Client: The target is the flagellar protein FliJ from Rhodospirillaceae: MARKAADLNTLLRLRSWTVDECRRELGILVAREEELILFGEELDRQLIREQVVAAADPLNAGMMYSVFAQYHRLRREELMRKLALLREEIAEAREKLNDAYREQKVMEEVQKHRQRNEDQEEARREQAVFDEIGQTQFRQRLQP

The starting nanobody is: EVQLVESGGGLVQAGGSLRLSCVASGINYILFNMAWYRQPPGNERDWVATIRRDTITYADSVKGRFTVSRDNAKNTLYLQMNSLEPEDTATYYCWDRIFDIWGQGTLVTVSS

Structure prediction before any mutation:
Amino acid sequence: MARKAADLNTLLRLRSWTVDECRRELGILVAREEELILFGEELDRQLIREQVVAAADPLNAGMMYSVFAQYHRLRREELMRKLALLREEIAEAREKLNDAYREQKVMEEVQKHRQRNEDQEEARREQAVFDEIGQTQFRQRLQP
Amino acid sequence: EVQLVESGGGLVQAGGSLRLSCVASGINYILFNMAWYRQPPGNERDWVATIRRDTITYADSVKGRFTVSRDNAKNTLYLQMNSLEPEDTATYYCWDRIFDIWGQGTLVTVSS
């Protein structure tokens, strides 16, 4: 009984470590997603600044702005491709975490069930010992 | 296409100074999340400093001696290295962490 409880505790510890590792992996990916989103915002702010420059000097800035906008579009497309791939990785990492968490909960319920059964068996054994002692003492009193 | 080119390396005596440059080729480059690394001869690449938006962080071994700065008009990231020591001898690289692009490196040799 003690060996079985220790084995289950070891398995629960392994499940907890697995959940923690999945959580760390997801956290790294989400942090990377935040970085890419912030870069996109800065890229968009750069475009707005160049629009202001072009409006202020249309003769000199018009052709340069056209080239600028073309490169901005290409960079935005590349960023969106990176973000799409990263979001697929995040979805996979979320499923791994969900699976690990479900397995942890199942093992926790198995341990709870086994502990209740062990407690009930100990209570029955203790009651049977008390009943045996009482019956023996009662019989001894009747038979001198 | 974007390329990073480091320059400014060379031979310098201990206690001297050097300023490294990392120039990003391309129109509209944003030096958003960049890092300096170095690889001492026969050793692994070590982190030196990172600039992320407006936040700059340094490895303990260079803090107070090295300064990172950025000139967005020139698409250039700088590493000012002061009080150089022989253990600073390495090939220095810049890295764009958004697009995972590395430069080819520039060699810094610090003599005793």

Consultant: All structures and changes in binding discussed here are computed, and none is confirmed by measurement.

Client: What do Tyr29Ile and Phe32Tyr do in the nanobody's CDR1, numbering straight along the chain?

Consultant: This mutant is predicted to bind more weakly. Neither it nor the starting design settles into a reliable position on FliJ, so contacts cannot explain the difference. The starting design remains the current lead.

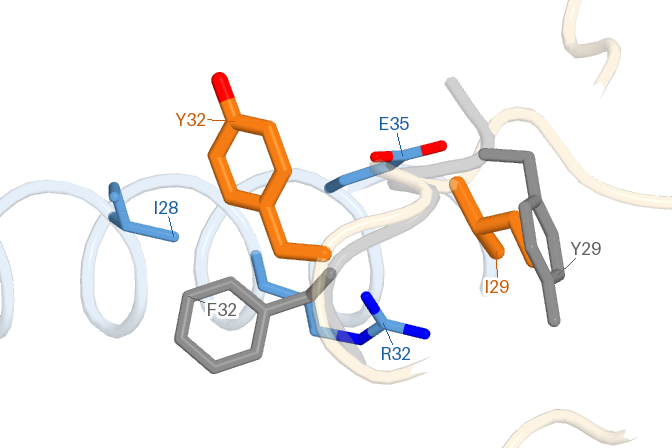
Tyr29Ile and Phe32Tyr near target Ile28, Arg32 and Glu35, with the old binder overlaid on the new pose, old side chains gray, new ones orange and target residues blue. Each close-up shows one of several predicted models, with close polar atoms joined by dashes; the description keeps to bonds found in a majority of the models.

Client: How about Asn33Ser in CDR1 with Arg53Gly in CDR2?

Consultant: Computed binding goes up, and a credible pose emerges. Ser33 hydrogen-bonds to the target's Glu35, while Gly53 makes no lasting contact. A small hydroxyl side chain plausibly fits beside that carboxylate, though shedding the bulky arginine could also help. This becomes the current lead.

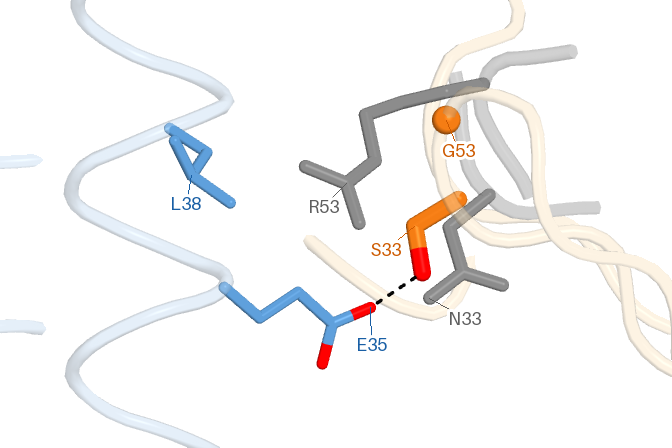
Asn33Ser and Arg53Gly, with target Glu35 and Leu38.

Client: And Tyr29Phe with Ile30Gly, both in CDR1?

Consultant: That is a large predicted loss. In the current lead, Tyr29 rests against the target's Arg75, and Ile30 against its Phe39, Glu42, Leu43 and Gln46. The mutant has no dependable pose. Glycine removes a side chain and loosens the backbone, a likely cost, but the lost tyrosine hydroxyl may matter too. Neither swap is kept.

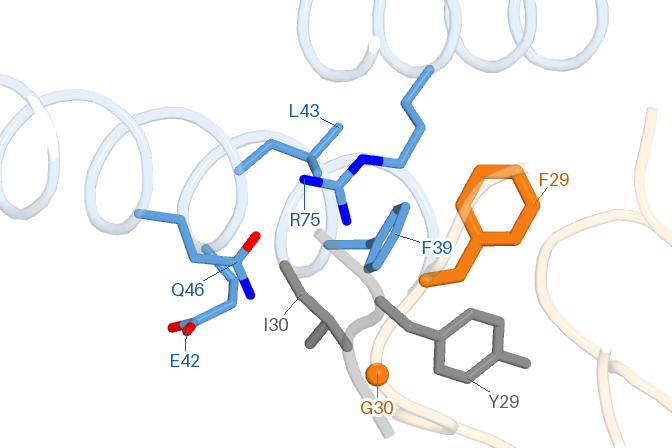
Tyr29Phe and Ile30Gly, with target Phe39, Glu42, Leu43, Gln46 and Arg75.

Client: What about Asn28Phe in CDR1 and Arg97Lys in CDR3?

Consultant: The mutant is predicted to bind far more tightly. Asn28 touches only the target's Phe68, whereas Phe28 nestles among Met64, Val67, Phe68 and Tyr71, its backbone hydrogen-bonding to Gln46. An aromatic ring suits such a hydrophobic patch, although the nanobody's Ile27 loses contact with Tyr71.

Lys97 retains arginine's salt bridge to target Glu35 and backbone hydrogen bond to target Arg32, without the close approach of like charges at Arg32. Either swap could contribute, and both enter the current lead.

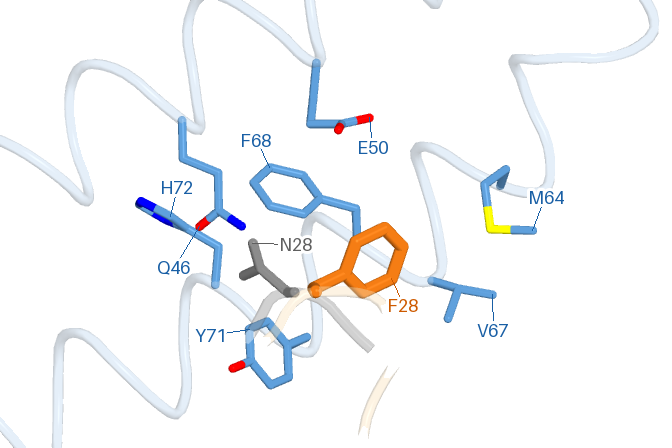
Asn28Phe, with target Gln46, Met64, Val67, Phe68 and Tyr71.

Client: How do Ile98Leu and Phe99Gln fare in CDR3?

Consultant: Computed binding drops sharply. Ile98 lies against the target's Glu35, Leu36 and Phe39, with a backbone hydrogen bond to Arg32, and Phe99 covers its Phe39, Arg75, Glu78 and Lys82. After the swaps the pose is uncertain, so I cannot tell which is responsible. The current lead stands.

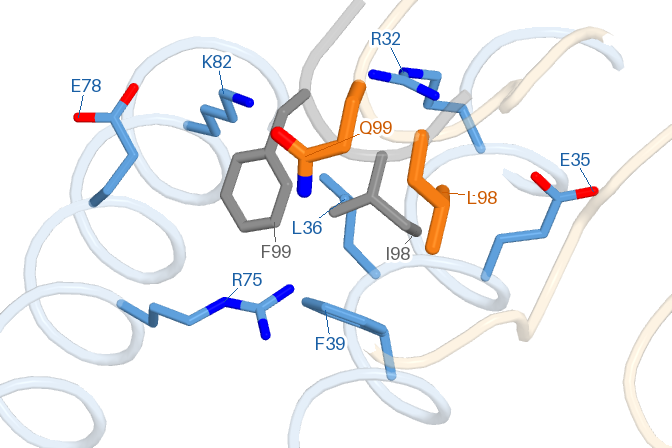
Ile98Leu and Phe99Gln, with target Arg32, Glu35, Leu36, Phe39, Arg75, Glu78 and Lys82.

Client: What happens with Arg52Thr in CDR2 and Phe99Asp in CDR3?

Consultant: They give a predicted gain. Asp99 trades the ring's packing for salt bridges to the target's Arg75 and Lys82, which may outweigh repulsion from its Glu78. Thr52 only grazes target Glu35, where arginine leans on it. The nanobody's Ile98 adds a backbone hydrogen bond to Lys82, while its Ile30 leaves target Phe39. Both swaps join the current lead.

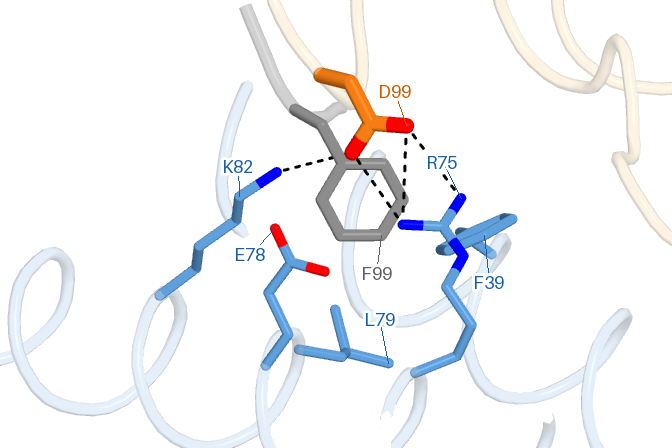
Phe99Asp, with target Phe39, Arg75, Glu78 and Lys82.

Client: And Tyr29Arg with Phe32Leu in CDR1?

Consultant: This is a poorer predicted binder. Tyr29 now just brushes the target's Tyr71 and Arg75, and arginine there puts a positive charge beside Arg75. Leu32 keeps phenylalanine's contacts with target Leu38 and Phe39 but loses Glu42. Repulsion and reduced coverage may both count, despite Ile30 gaining target Phe39 and Leu43. The current lead is unchanged.

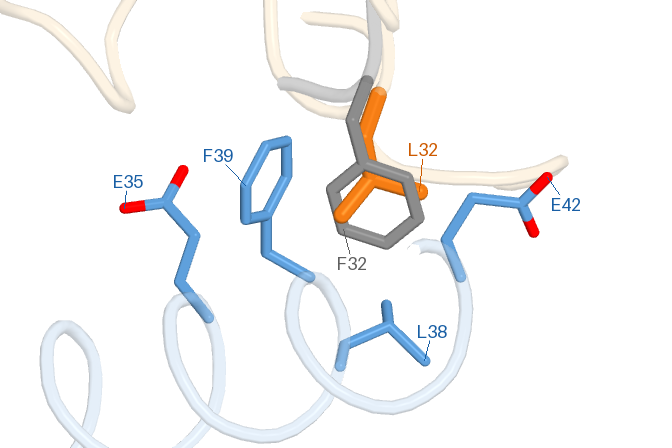
Phe32Leu, with target Glu35, Leu38, Phe39 and Glu42.

Client: Suppose Phe32Leu is paired with Ile98Val?

Consultant: The mutant is predicted to bind much more weakly. Leu32 again misses target Glu42. Val98 keeps both backbone hydrogen bonds and touches target Phe39, but no longer Glu35. The nanobody's Ser33 also loses Glu35, and its Phe28 loses target Val67. Two smaller side chains seem to loosen the wider fit, so both are dropped.

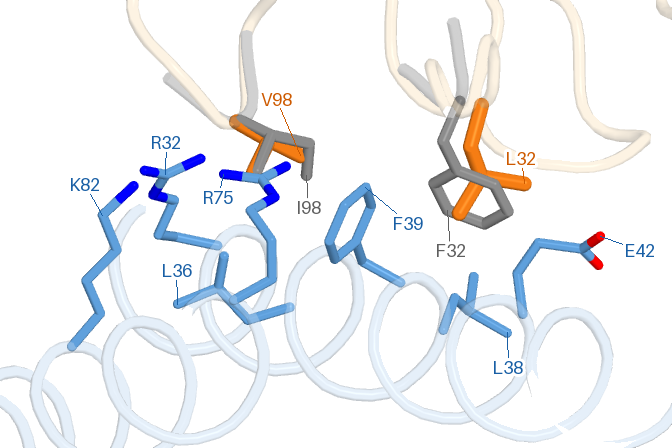
Phe32Leu and Ile98Val, with target Arg32, Leu38, Phe39, Glu42 and Lys82.

Client: What about Phe28Asp with Asp99Glu?

Consultant: Computed binding falls steeply. Asp28 touches the target's Phe68, Tyr71 and Arg75, but gives up Met64, Val67 and the Gln46 hydrogen bond for a backbone bond to Arg75. A carboxylate is probably costly against that oily patch. The longer Glu99 bridges to target Lys82 but not Arg75. The current lead stays.

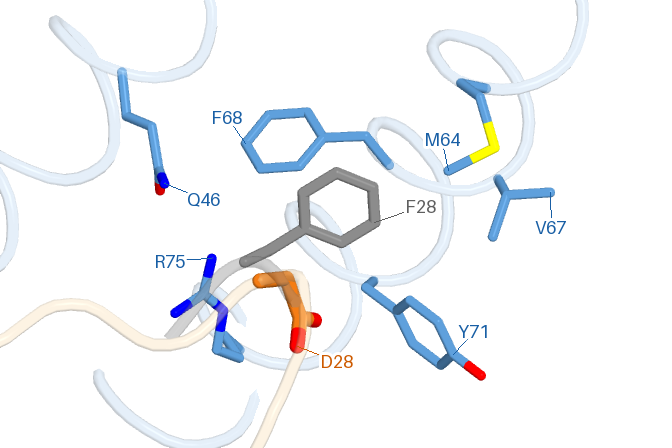
Phe28Asp, with target Gln46, Met64, Val67, Phe68, Tyr71 and Arg75.

Client: How does Ile30Leu with Ser33Asn do?

Consultant: It is a predicted loss. Leu30 adds target Phe39 and Leu43 to isoleucine's Glu42 and Gln46. However, Asn33 scarcely reaches target Glu35, losing serine's hydrogen bond, and the nanobody's Ile98 loses its hold on target Arg32 and Glu35. The extra packing apparently fails to compensate, and neither swap carries forward.

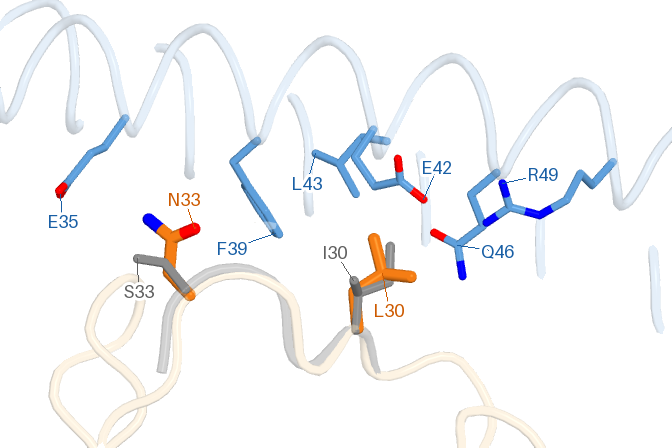
Ile30Leu and Ser33Asn, with target Glu35, Phe39, Glu42, Leu43 and Gln46.

Client: And Phe28Ile with Ile98Val?

Consultant: That makes a far poorer predicted binder. Ile28 merely skims the target's Tyr71, leaving the rest of the patch and Gln46, so being hydrophobic seems insufficient without the ring's size and shape. Val98 loses target Glu35 and the backbone bond to Arg32. The current lead holds.

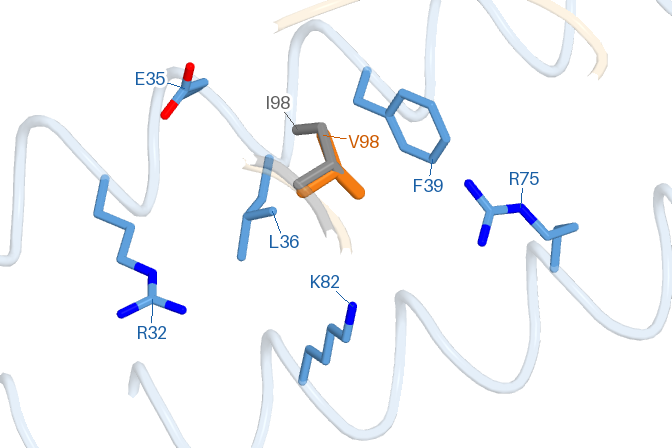
Ile98Val, with target Arg32, Glu35, Leu36, Phe39, Arg75 and Lys82.

Client: What do Phe28Pro and Lys97Ser do?

Consultant: They bring a large predicted loss. Pro28 touches the target's Phe68 and Tyr71, with a backbone hydrogen bond to the latter, but misses Met64, Val67 and Gln46. Ser97 keeps the backbone bond to target Arg32, yet offers Glu35 a neutral hydrogen bond in place of a salt bridge. Both changes plausibly hurt, and both are discarded.

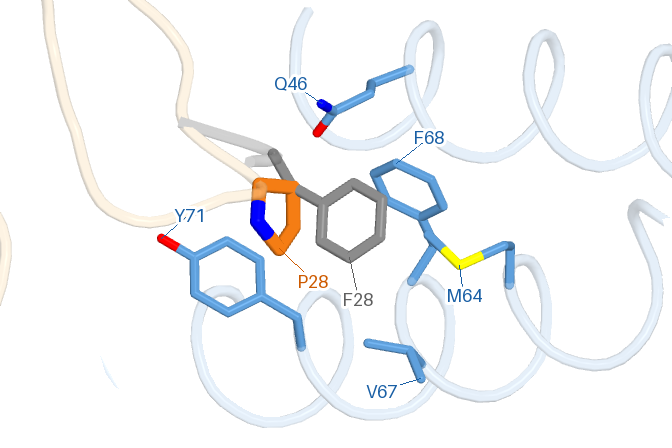
Phe28Pro, with target Gln46, Met64, Val67, Phe68 and Tyr71.

Client: How about Ile30Asn with Asp99Arg?

Consultant: Computed binding goes down a long way, and the nanobody docks differently. Asn30 leaves the target's Glu42 and Gln46 to hydrogen-bond with Arg94, while Arg99 pairs with its Glu34. In the old pose, arginine would face the target's positive Arg75 and Lys82, which may explain the move. The current lead is retained.

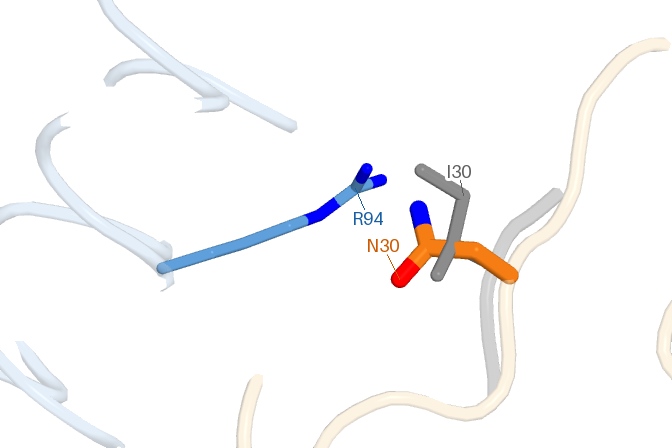
Ile30Asn and target Arg94, with the old binder overlaid on the new pose.

Client: And Ile30His with Ile98Phe?

Consultant: This mutant is predicted to bind far more weakly. His30 keeps target Glu42 but loses Gln46. Phe98 spreads over the target's Leu36, Phe39, Arg75, Glu78, Leu79 and Lys82, yet both it and Lys97 lose their backbone bonds to target Arg32, and Ser33 leaves Glu35. The bulkier ring may pry the loop from those anchors. Neither swap is adopted.

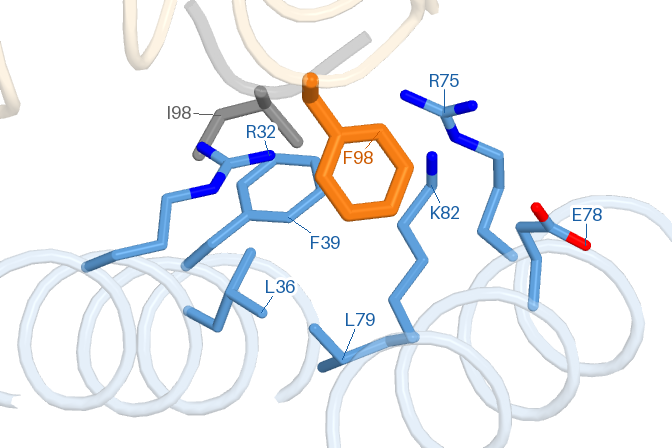
Ile98Phe, with target Arg32, Leu36, Phe39, Arg75, Glu78, Leu79 and Lys82.

Client: What about Phe28Asp with Asp99Phe?

Consultant: The predicted loss is large. Of Phe28's partners, Asp28 keeps only target Phe68. Phe99 regains its earlier packing but forfeits the salt bridges to target Arg75 and Lys82, and Ile98 loses its backbone bond to Lys82. Charge and ring each appear better suited to the other position, so the current lead remains.

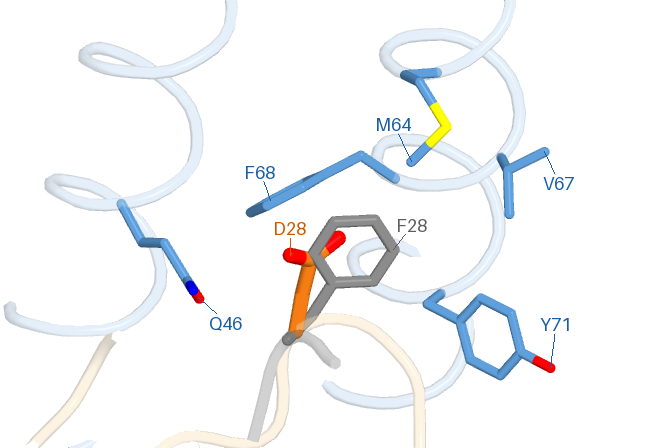
Phe28Asp, with target Gln46, Met64, Val67, Phe68 and Tyr71.

Client: Which design comes out best overall?

Consultant: The one carrying Asn28Phe, Asn33Ser, Arg52Thr, Arg53Gly, Arg97Lys and Phe99Asp. It has a confidently modelled interface and is predicted to bind far more tightly than the start.

Its sequence is: EVQLVESGGGLVQAGGSLRLSCVASGIFYILFSMAWYRQPPGNERDWVATITGDTITYADSVKGRFTVSRDNAKNTLYLQMNSLEPEDTATYYCWDKIDDIWGQGTLVTVSS

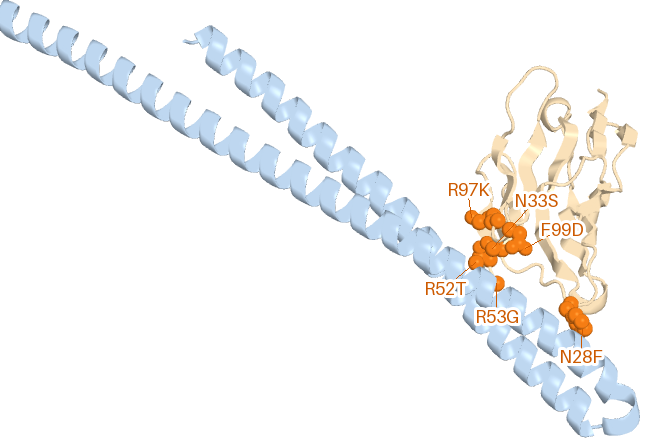
The final complex, with FliJ pale blue, the nanobody pale orange and side chains that differ from the start as orange spheres.

Client: So what does FliJ want from a binder?

Consultant: The predictions favor CDR1 and CDR3 lying against its helices, though paired swaps leave each residue's share uncertain. In CDR1, they favor an aromatic Phe28 on the target's Met64, Val67, Phe68 and Tyr71, flanked by hydrophobic Ile27 and Ile30. Phe32 covers target Leu38, Phe39 and Glu42, and a small Ser33 hydrogen-bonds to Glu35.

In CDR3, they favor a positive Lys97 for target Glu35, a short acidic Asp99 for Arg75 and Lys82, and Ile98 between them, sized to touch Phe39 while its backbone bonds to Arg32 and Lys82.

They disfavor smaller or charged residues at nanobody position 28, positive charge facing target Arg75, and added bulk that comes at the expense of the bonds to target Arg32 and Glu35.